The target was large ribosomal subunit protein bL9 from Aeriscardovia sp., or possibly one domain of it.

Target sequence: MSKQIKVILTKDVPSLGSAGQSVEVAAGYARNFLVRQGLAQLWTEKAAQKEEAAFAKRDAEKVESRQKAAALKDMLDGISVIIPAKVSESGKLFGGISPEAIAEKLKDKGIVIDPKTLHYEAIKQTGRYKVEARLYPQITSEFTVAVTEE

Starting minibinder sequence: SPAEDFARRANGRIERETARARRAFFHKGDKAKALKILHELASYIKRQLKKAKQGVKDAATQKDAITYNEFFIENSVRLAIAENFIERLTQ

Structure prediction before any mutation:
């Protein structure tokens, strides 16, 4: 029987292991097949750290922005925020409600959002208004802004 | 504050168990141990996400509500990463 050496797989090898896994194999198999075919490299601490880092980076690039948007949608959907505002004798606001004002009020619910993501028709009087947050391609949330007289 | 104490404790465990699972797989080649750690980690994260969501509702200050919400968002990502790791190891 041949001597065993430790390698780290760079690709999935059926019946042996998964990419990134450290395995002990016969030295000839490692040198003459696995390493030669680009399926493994000799194990070192640095090689293992490199594979771990590549794995982590790959997952982060695939999931981070979409998953953050999905989580924010979960927190934001269906909530209601109240914005007190001054009104004229006719019931109209002296100025519109800005996206920045809405974003500031969302912080009371623990929600930090970029005002540029907010889309809604201009709010010029008291009432209840639906506001859309466009958080990521095809991920949107809808919540309510209630404008009340001070 | 309660939110900061919660986040510090939960993030600490999540980070340690993530590192432990990665060492098991990448350094020791122990796929079964890595999977056991990852399944337990995913379950733990799910429980902490539920607590953080309740924490937002119960928070006494805006700062605490934001802290719980940021924990929820950040660790929803960590949960997805852990679940993807599990999937890759089990096909």
């Amino acid at each position: 029987m041949s001597k065993q050496i430790k390698v780290i797989l760079t690709k999935d090898v059926p019946s042996l292991g998964s990419a990134g896994q450290s395995v002990e194999v016969a030295a000839g198999y490692a040198r003459n097949f696995l390493v030669r075919q680009g399926l493994a490299q000799l194990w070192t601490e640095k090689a293992a750290q490199k594979e771990e880092a590549a794995f982590a980076k790959r997952d982060a690039e695939k999931v981070e922005s979409r998953q953050k948007a999905a989580a924010l949608k979960d927190m934001l959907d269906g909530i209601s925020v109240i914005i007190p505002a001054k009104v004229s004798e006719s019931g109209k606001l002296f100025g519109g409600i800005s996206p920045e004002a809405i974003a500031e009020k969302l912080k009371d619910k623990g929600i930090v959002i970029d005002p540029k993501t907010l889309h809604y028709e201009a709010i010029k009087q008291t009432g209840r208004y639906k506001v859309e947050a466009r958080l990521y391609p095809q991920i949107t949330s809808e919540f309510t802004v209630a404008v009340t007289e001070e | 504050s309660p939110a900061e104490d919660f986040a510090r404790r939960a993030n600490g465990r999540i980070e340690r168990e993530t590192a432990r699972a990665r060492r098991a797989f990448f350094h020791k080649g122990d796929k079964a141990k890595a999977l056991k750690i990852l399944h337990e980690l995913a379950s733990y994260i799910k429980r902490q996400l539920k607590k953080a969501k309740q924490g937002v509702k119960d928070a006494a200050t805006q700062k605490d509500a934001i802290t719980y919400n940021e924990f929820f968002i950040e660790n929803s990502v960590r949960l997805a990463i852990a679940e993807n790791f599990i999937e890759r190891l089990t096909q």

All structures and changes in binding described here came from computation rather than measurement.

## Step 1: G29S

Gly29, in a loop of the binder, made a backbone hydrogen bond to target Gln21. With G29S included, predicted binding tracked the starting design closely, and the replacement was not kept. Serine only grazed target Lys6 and Ser22, while binder Lys31 lost its contacts with target Ser18 and Gln21. The site apparently tolerated a small side chain without rewarding it.

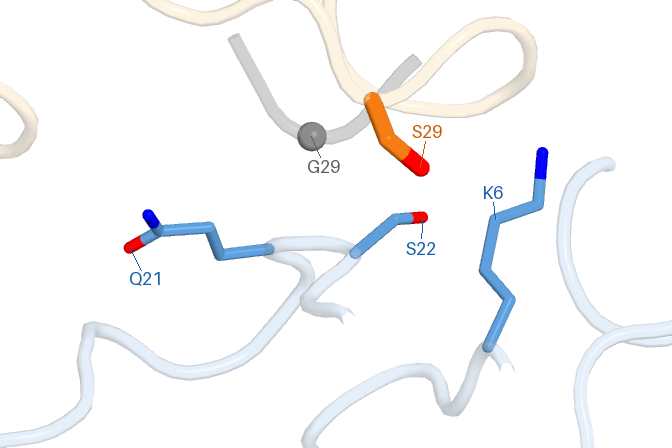
G29S beside target Lys6, Gln21 and Ser22, with the old residue gray, the new one orange and the target blue, as in all close-ups. These views use one predicted model apiece and draw its polar contacts as dashes; some don't hold up in repeat predictions, and the text doesn't count them.

## Step 2: Q62R

Gln62, in the binder's third helix, lay against target Lys107 and hydrogen-bonded to Asp108. Q62R was predicted to be affinity-enhancing and gave the best design so far. Arginine kept the Lys107 contact and formed salt bridges with target Glu104 and Asp108. Its long, positively charged side chain probably suited this pair of acids better than a neutral amide did.

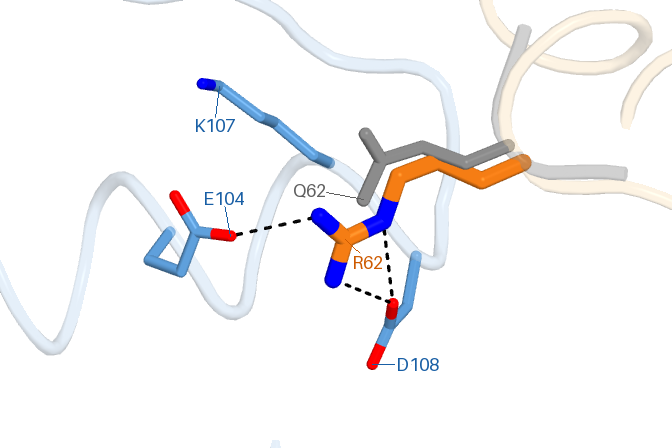
Q62R with target Glu104, Lys107 and Asp108.

## Step 3: I66D

One helical turn along, binder Ile66 rested on target loop residues Gly110 and Val112. Per the model, I66D probably lowered affinity greatly, and it was discarded. No reliable placement of the binder emerged, so the new contacts were unknown. A likely cause was the cost of stripping water from a carboxylate to set it against a nonpolar surface.

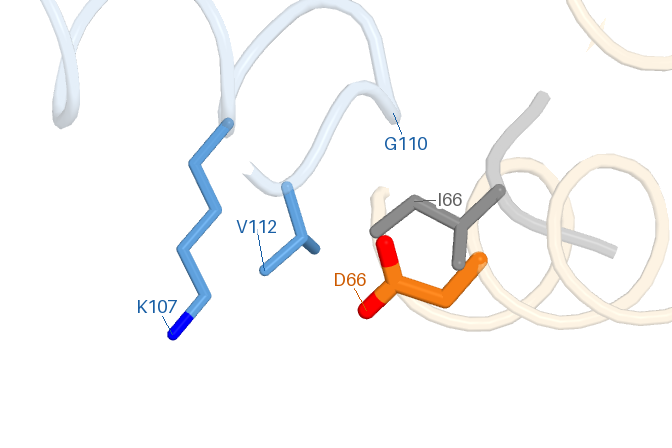
I66D near target Lys107, Gly110 and Val112.

## Step 4: K31T and I73Y

Lys31, in the binder's second helix, hydrogen-bonded to target Ser18 and touched Gln21; Ile73, in the third, met target Lys68 and Leu72. When the binder took on K31T and I73Y, its predicted engagement was impaired, and neither was kept. Threonine bonded to Gln21 instead of Ser18, and tyrosine touched Ala71 and Leu72 but not Lys68. Either the shorter reach at 31 or the added bulk at 73 could have been responsible.

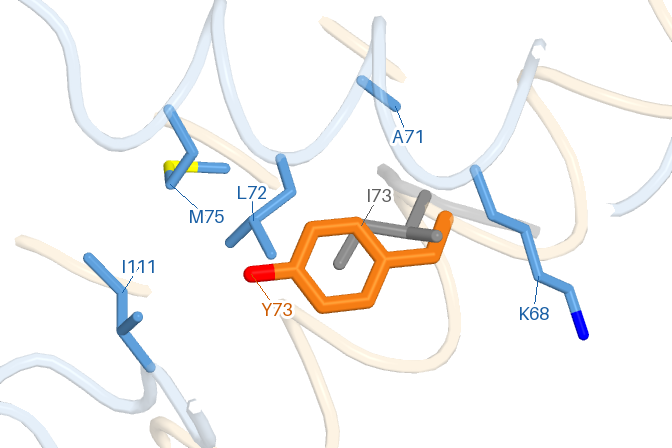
I73Y among target Lys68, Ala71, Leu72, Met75 and Ile111.

## Step 5: N69F and R88E

Asn69, in the binder's third helix, touched target Met75 and hydrogen-bonded to the Gly110 backbone. Near the end of that helix, Arg88 lay on target Phe55, close to the like-charged Arg58. With N69F and R88E included, the binder was expected to outbind the best design so far, and both were carried forward.

Phenylalanine gave up the hydrogen bond but spread across target Leu72, Met75, Gly110, Ile111 and Val112, plausibly filling a hydrophobic patch that asparagine had underused. Glu88 removed the repulsion with Arg58 but approached the acidic target Asp59. Their separate contributions were not resolved.

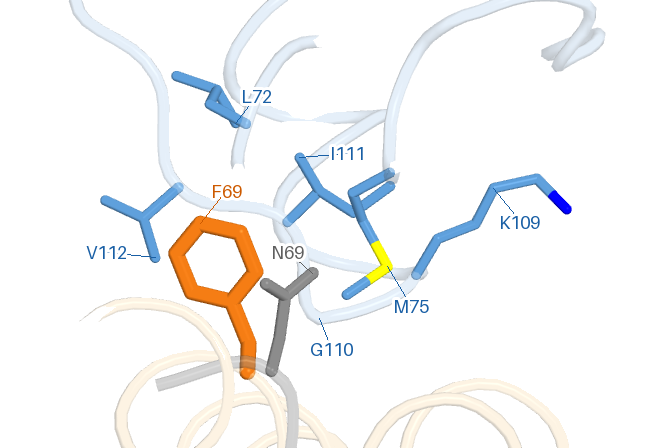
N69F with target Leu72, Met75, Lys109, Gly110, Ile111 and Val112.

## Step 6: K53M and F69I

Lys53, in the binder's second helix, formed a salt bridge with target Asp74 and touched Met75, while Phe69 covered the hydrophobic patch. Together, K53M and F69I were predicted to be strongly affinity-reducing and were dropped. Both new side chains touched only Met75, and binder Arg62 lost its bridge to target Glu104. Lost charge pairing and poorer coverage of the patch may both have mattered.

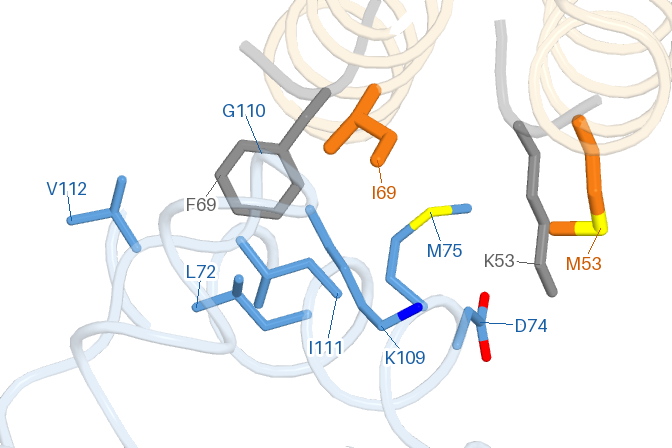
F69I and K53M with target Leu72, Asp74, Met75 and Lys109 through Val112.

## Step 7: F69L and F72Y

Binder Phe72, a turn beyond Phe69 and its patch, lay against target Ala71 and Met75. Per the model, F69L with F72Y probably weakened binding sharply, so the pair was set aside. Tyrosine kept the old contacts and added a hydrogen bond to target Asp74, but leucine reached only Met75 and Ile111. The new bond apparently could not offset the thinner packing.

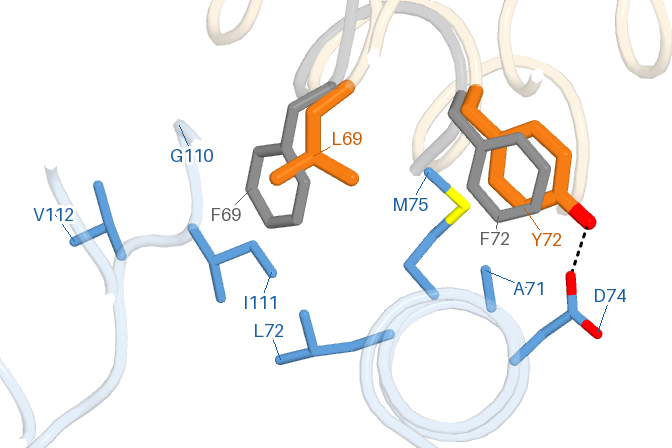
F69L and F72Y with target Ala71, Leu72, Asp74, Met75 and Gly110 through Val112.

## Step 8: F69L

Here the only replacement was at binder Phe69, whose ring spanned target Leu72, Met75 and the loop from Gly110 to Val112. When the binder took on F69L, its modelled engagement was severely impaired, and phenylalanine stayed. Leucine again missed Leu72, Gly110 and Val112. This replacement was thus enough for a large loss without F72Y, suggesting that the patch needed a broad, flat ring as well as hydrophobicity.

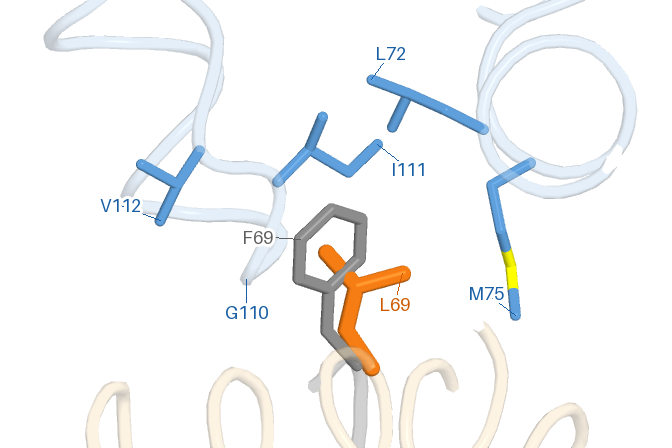
F69L with target Leu72, Met75, Gly110, Ile111 and Val112.

## Step 9: F69Y and V77I

Binder Phe69 sat on the same patch, and Val77, two turns along, touched target Glu64, Gln67 and Lys68. With F69Y and V77I included, the binder was expected to fall far short of the best design so far, and both were rejected. The contacts did not explain this: each residue kept its partners, and tyrosine added a hydrogen bond to the target Val112 backbone. A partly buried hydroxyl or crowding at 77 was possible, but neither was tested alone.

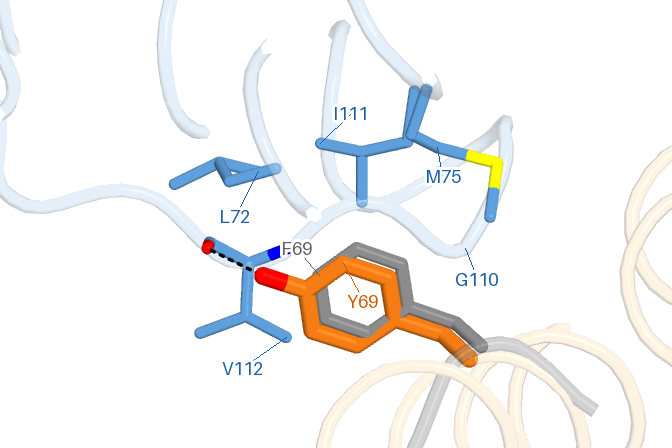
F69Y with target Leu72, Met75, Gly110, Ile111 and Val112.

## Step 10: R22Y and I81M

Arg22, in the binder's first helix, leaned on target Glu52, while Ile81, in the third, by now had no consistent partner. R22Y with I81M was predicted to be affinity-enhancing, and the result became the best design so far. Tyrosine lay along target Glu52, Phe55 and Ala56, methionine reached Asp59 and Ala60, and binder Asn84 gained a hydrogen bond to Asp59. Fuller coverage of this target helix probably helped, though neither replacement could be credited alone.

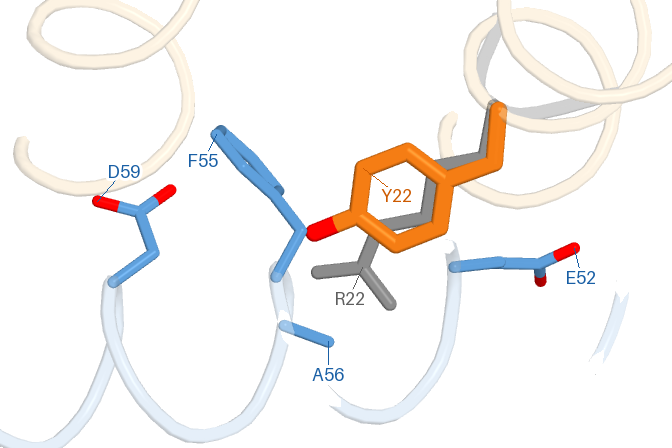
R22Y with target Glu52, Phe55, Ala56 and Asp59.

## Step 11: F26M

Phe26, in the binder's first helix, touched target Gly20, Glu51, Glu52 and Phe55, and its backbone hydrogen-bonded to Ser22. Per the model, F26M probably lowered affinity, and it was not adopted. Methionine held no lasting contact, and neighboring binder residues Tyr22 and Phe25 lost some of theirs. The rigid ring seemed to organize this region better than a flexible chain could.

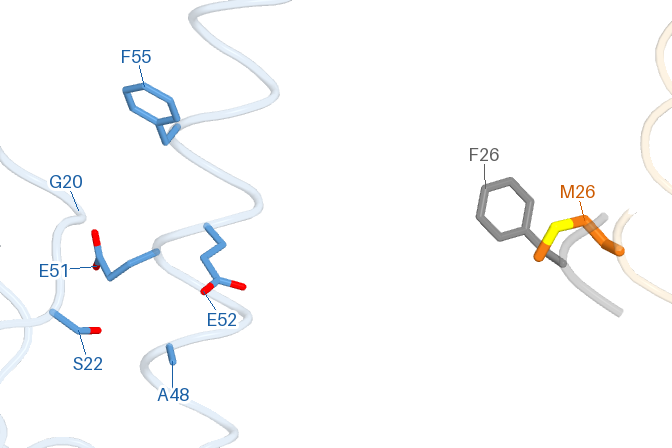
F26M with target Gly20, Ser22, Ala48, Glu51, Glu52 and Phe55.

## Step 12: F26M and F72M

Binder Phe26 lay between target Gly20 and the helix bearing Phe55, while Phe72 covered target Ala71 and Met75. When the binder took on F26M and F72M, its predicted engagement was greatly impaired, and both rings were retained. Met26 this time touched Gly20, Gln21 and Phe55 and kept the Ser22 bond, while Met72 lost Ala71. The larger loss than with F26M alone suggested that the ring at 72 also contributed.

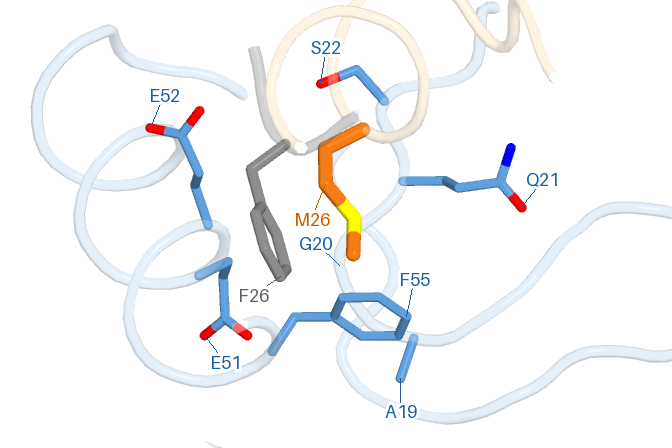
F26M with target Ala19 through Ser22, Glu51, Glu52 and Phe55.

## Step 13: G29N and F85E

Binder Gly29 made its backbone bond to target Gln21, and Phe85, late in the third helix, rested on target Phe55. With G29N and F85E included, the binder was expected to underperform the best design so far, and neither was kept. Neither new residue held a stable contact, the binder shifted, and its Tyr22 left the target helix. Trading an aromatic partner of Phe55 for a charge was a plausible cause, although asparagine may also have disturbed the loop.

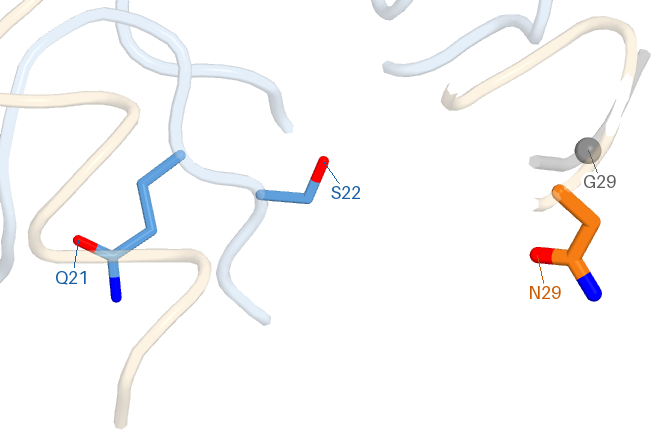
G29N near target Gln21 and Ser22.

## Step 14: A65D and E88R

Ala65, in the binder's third helix, brushed target Lys109 and Gly110; Glu88 now touched target Phe55 and formed a salt bridge with Lys62. A65D with E88R was predicted to be strongly affinity-reducing and was discarded. Aspartate pressed against Gly110, and neighboring binder Ile66 lost target Val112. Arginine kept Phe55 but exchanged the salt bridge for proximity to target Arg58. Both a charge beside the hydrophobic patch and renewed repulsion could have contributed.

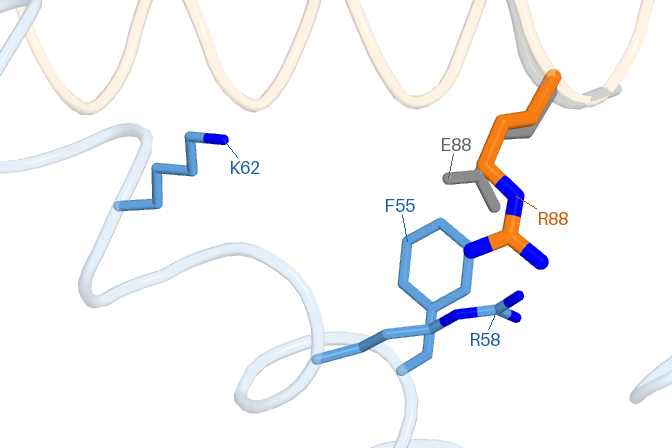
E88R with target Phe55, Arg58 and Lys62.

## Step 15: Y22H and M81K

Binder Tyr22 lay along target Glu52, Phe55 and Ala56, and Met81 touched target Asp59 and Ala60. Per the model, Y22H with M81K probably lowered affinity, and the pair was dropped. Histidine hydrogen-bonded to Glu52 but lost Phe55 and Ala56, while lysine turned to a salt bridge with target Glu64. These exposed polar bonds apparently repaid less than the packing they displaced.

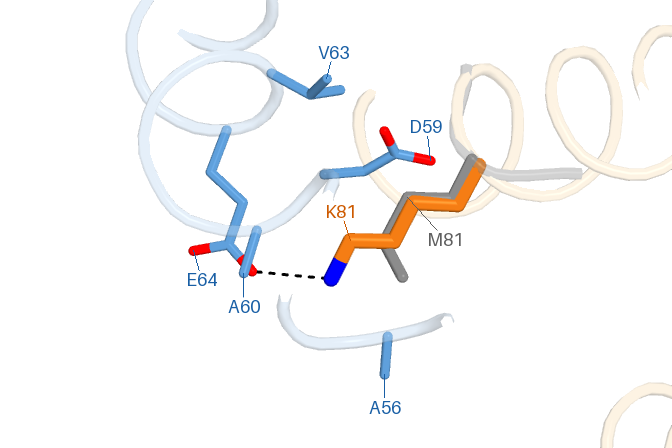
M81K with target Ala56, Asp59, Ala60, Val63 and Glu64.

## What the predictions favored

The best design overall came from step 10 and carried R22Y, Q62R, N69F, I81M and R88E. It was predicted to bind far better than the starting design, with a confidently modelled interface.

Final sequence: SPAEDFARRANGRIERETARAYRAFFHKGDKAKALKILHELASYIKRQLKKAKQGVKDAATRKDAITYFEFFIENSVRLAMAENFIEELTQ

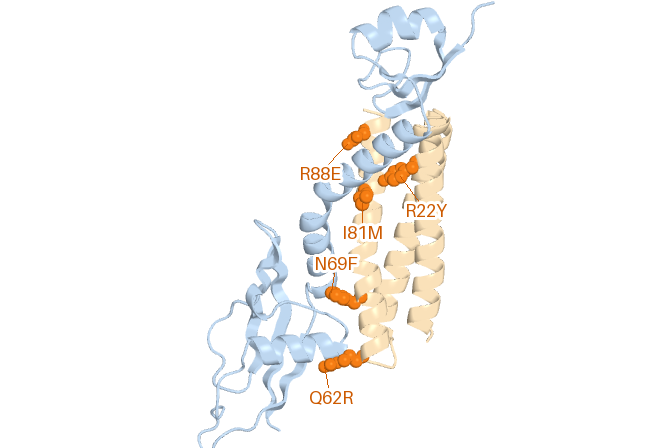
The final complex, with the target pale blue, the binder pale orange and side chains that differ from the start as orange spheres.

The predictions favored nonpolar coverage of two target regions. The patch around target Met75 and Gly110 to Val112 called for phenylalanine at binder position 69, supported by isoleucine at 66 and probably phenylalanine at 72. Around target Phe55, they favored phenylalanine at binder position 26 and, on evidence from paired replacements only, tyrosine at 22, methionine at 81 and phenylalanine at 85.

Charges were favored where they met opposite ones: most clearly binder Arg62 with target Glu104 and Asp108, and less certainly binder Lys53 with target Asp74 and binder Glu88 with target Lys62. The clearest choices to avoid were aspartate at binder position 66, leucine at 69 and methionine at 26. Designs that gained a polar bond while giving up hydrophobic packing were also generally predicted to bind less well.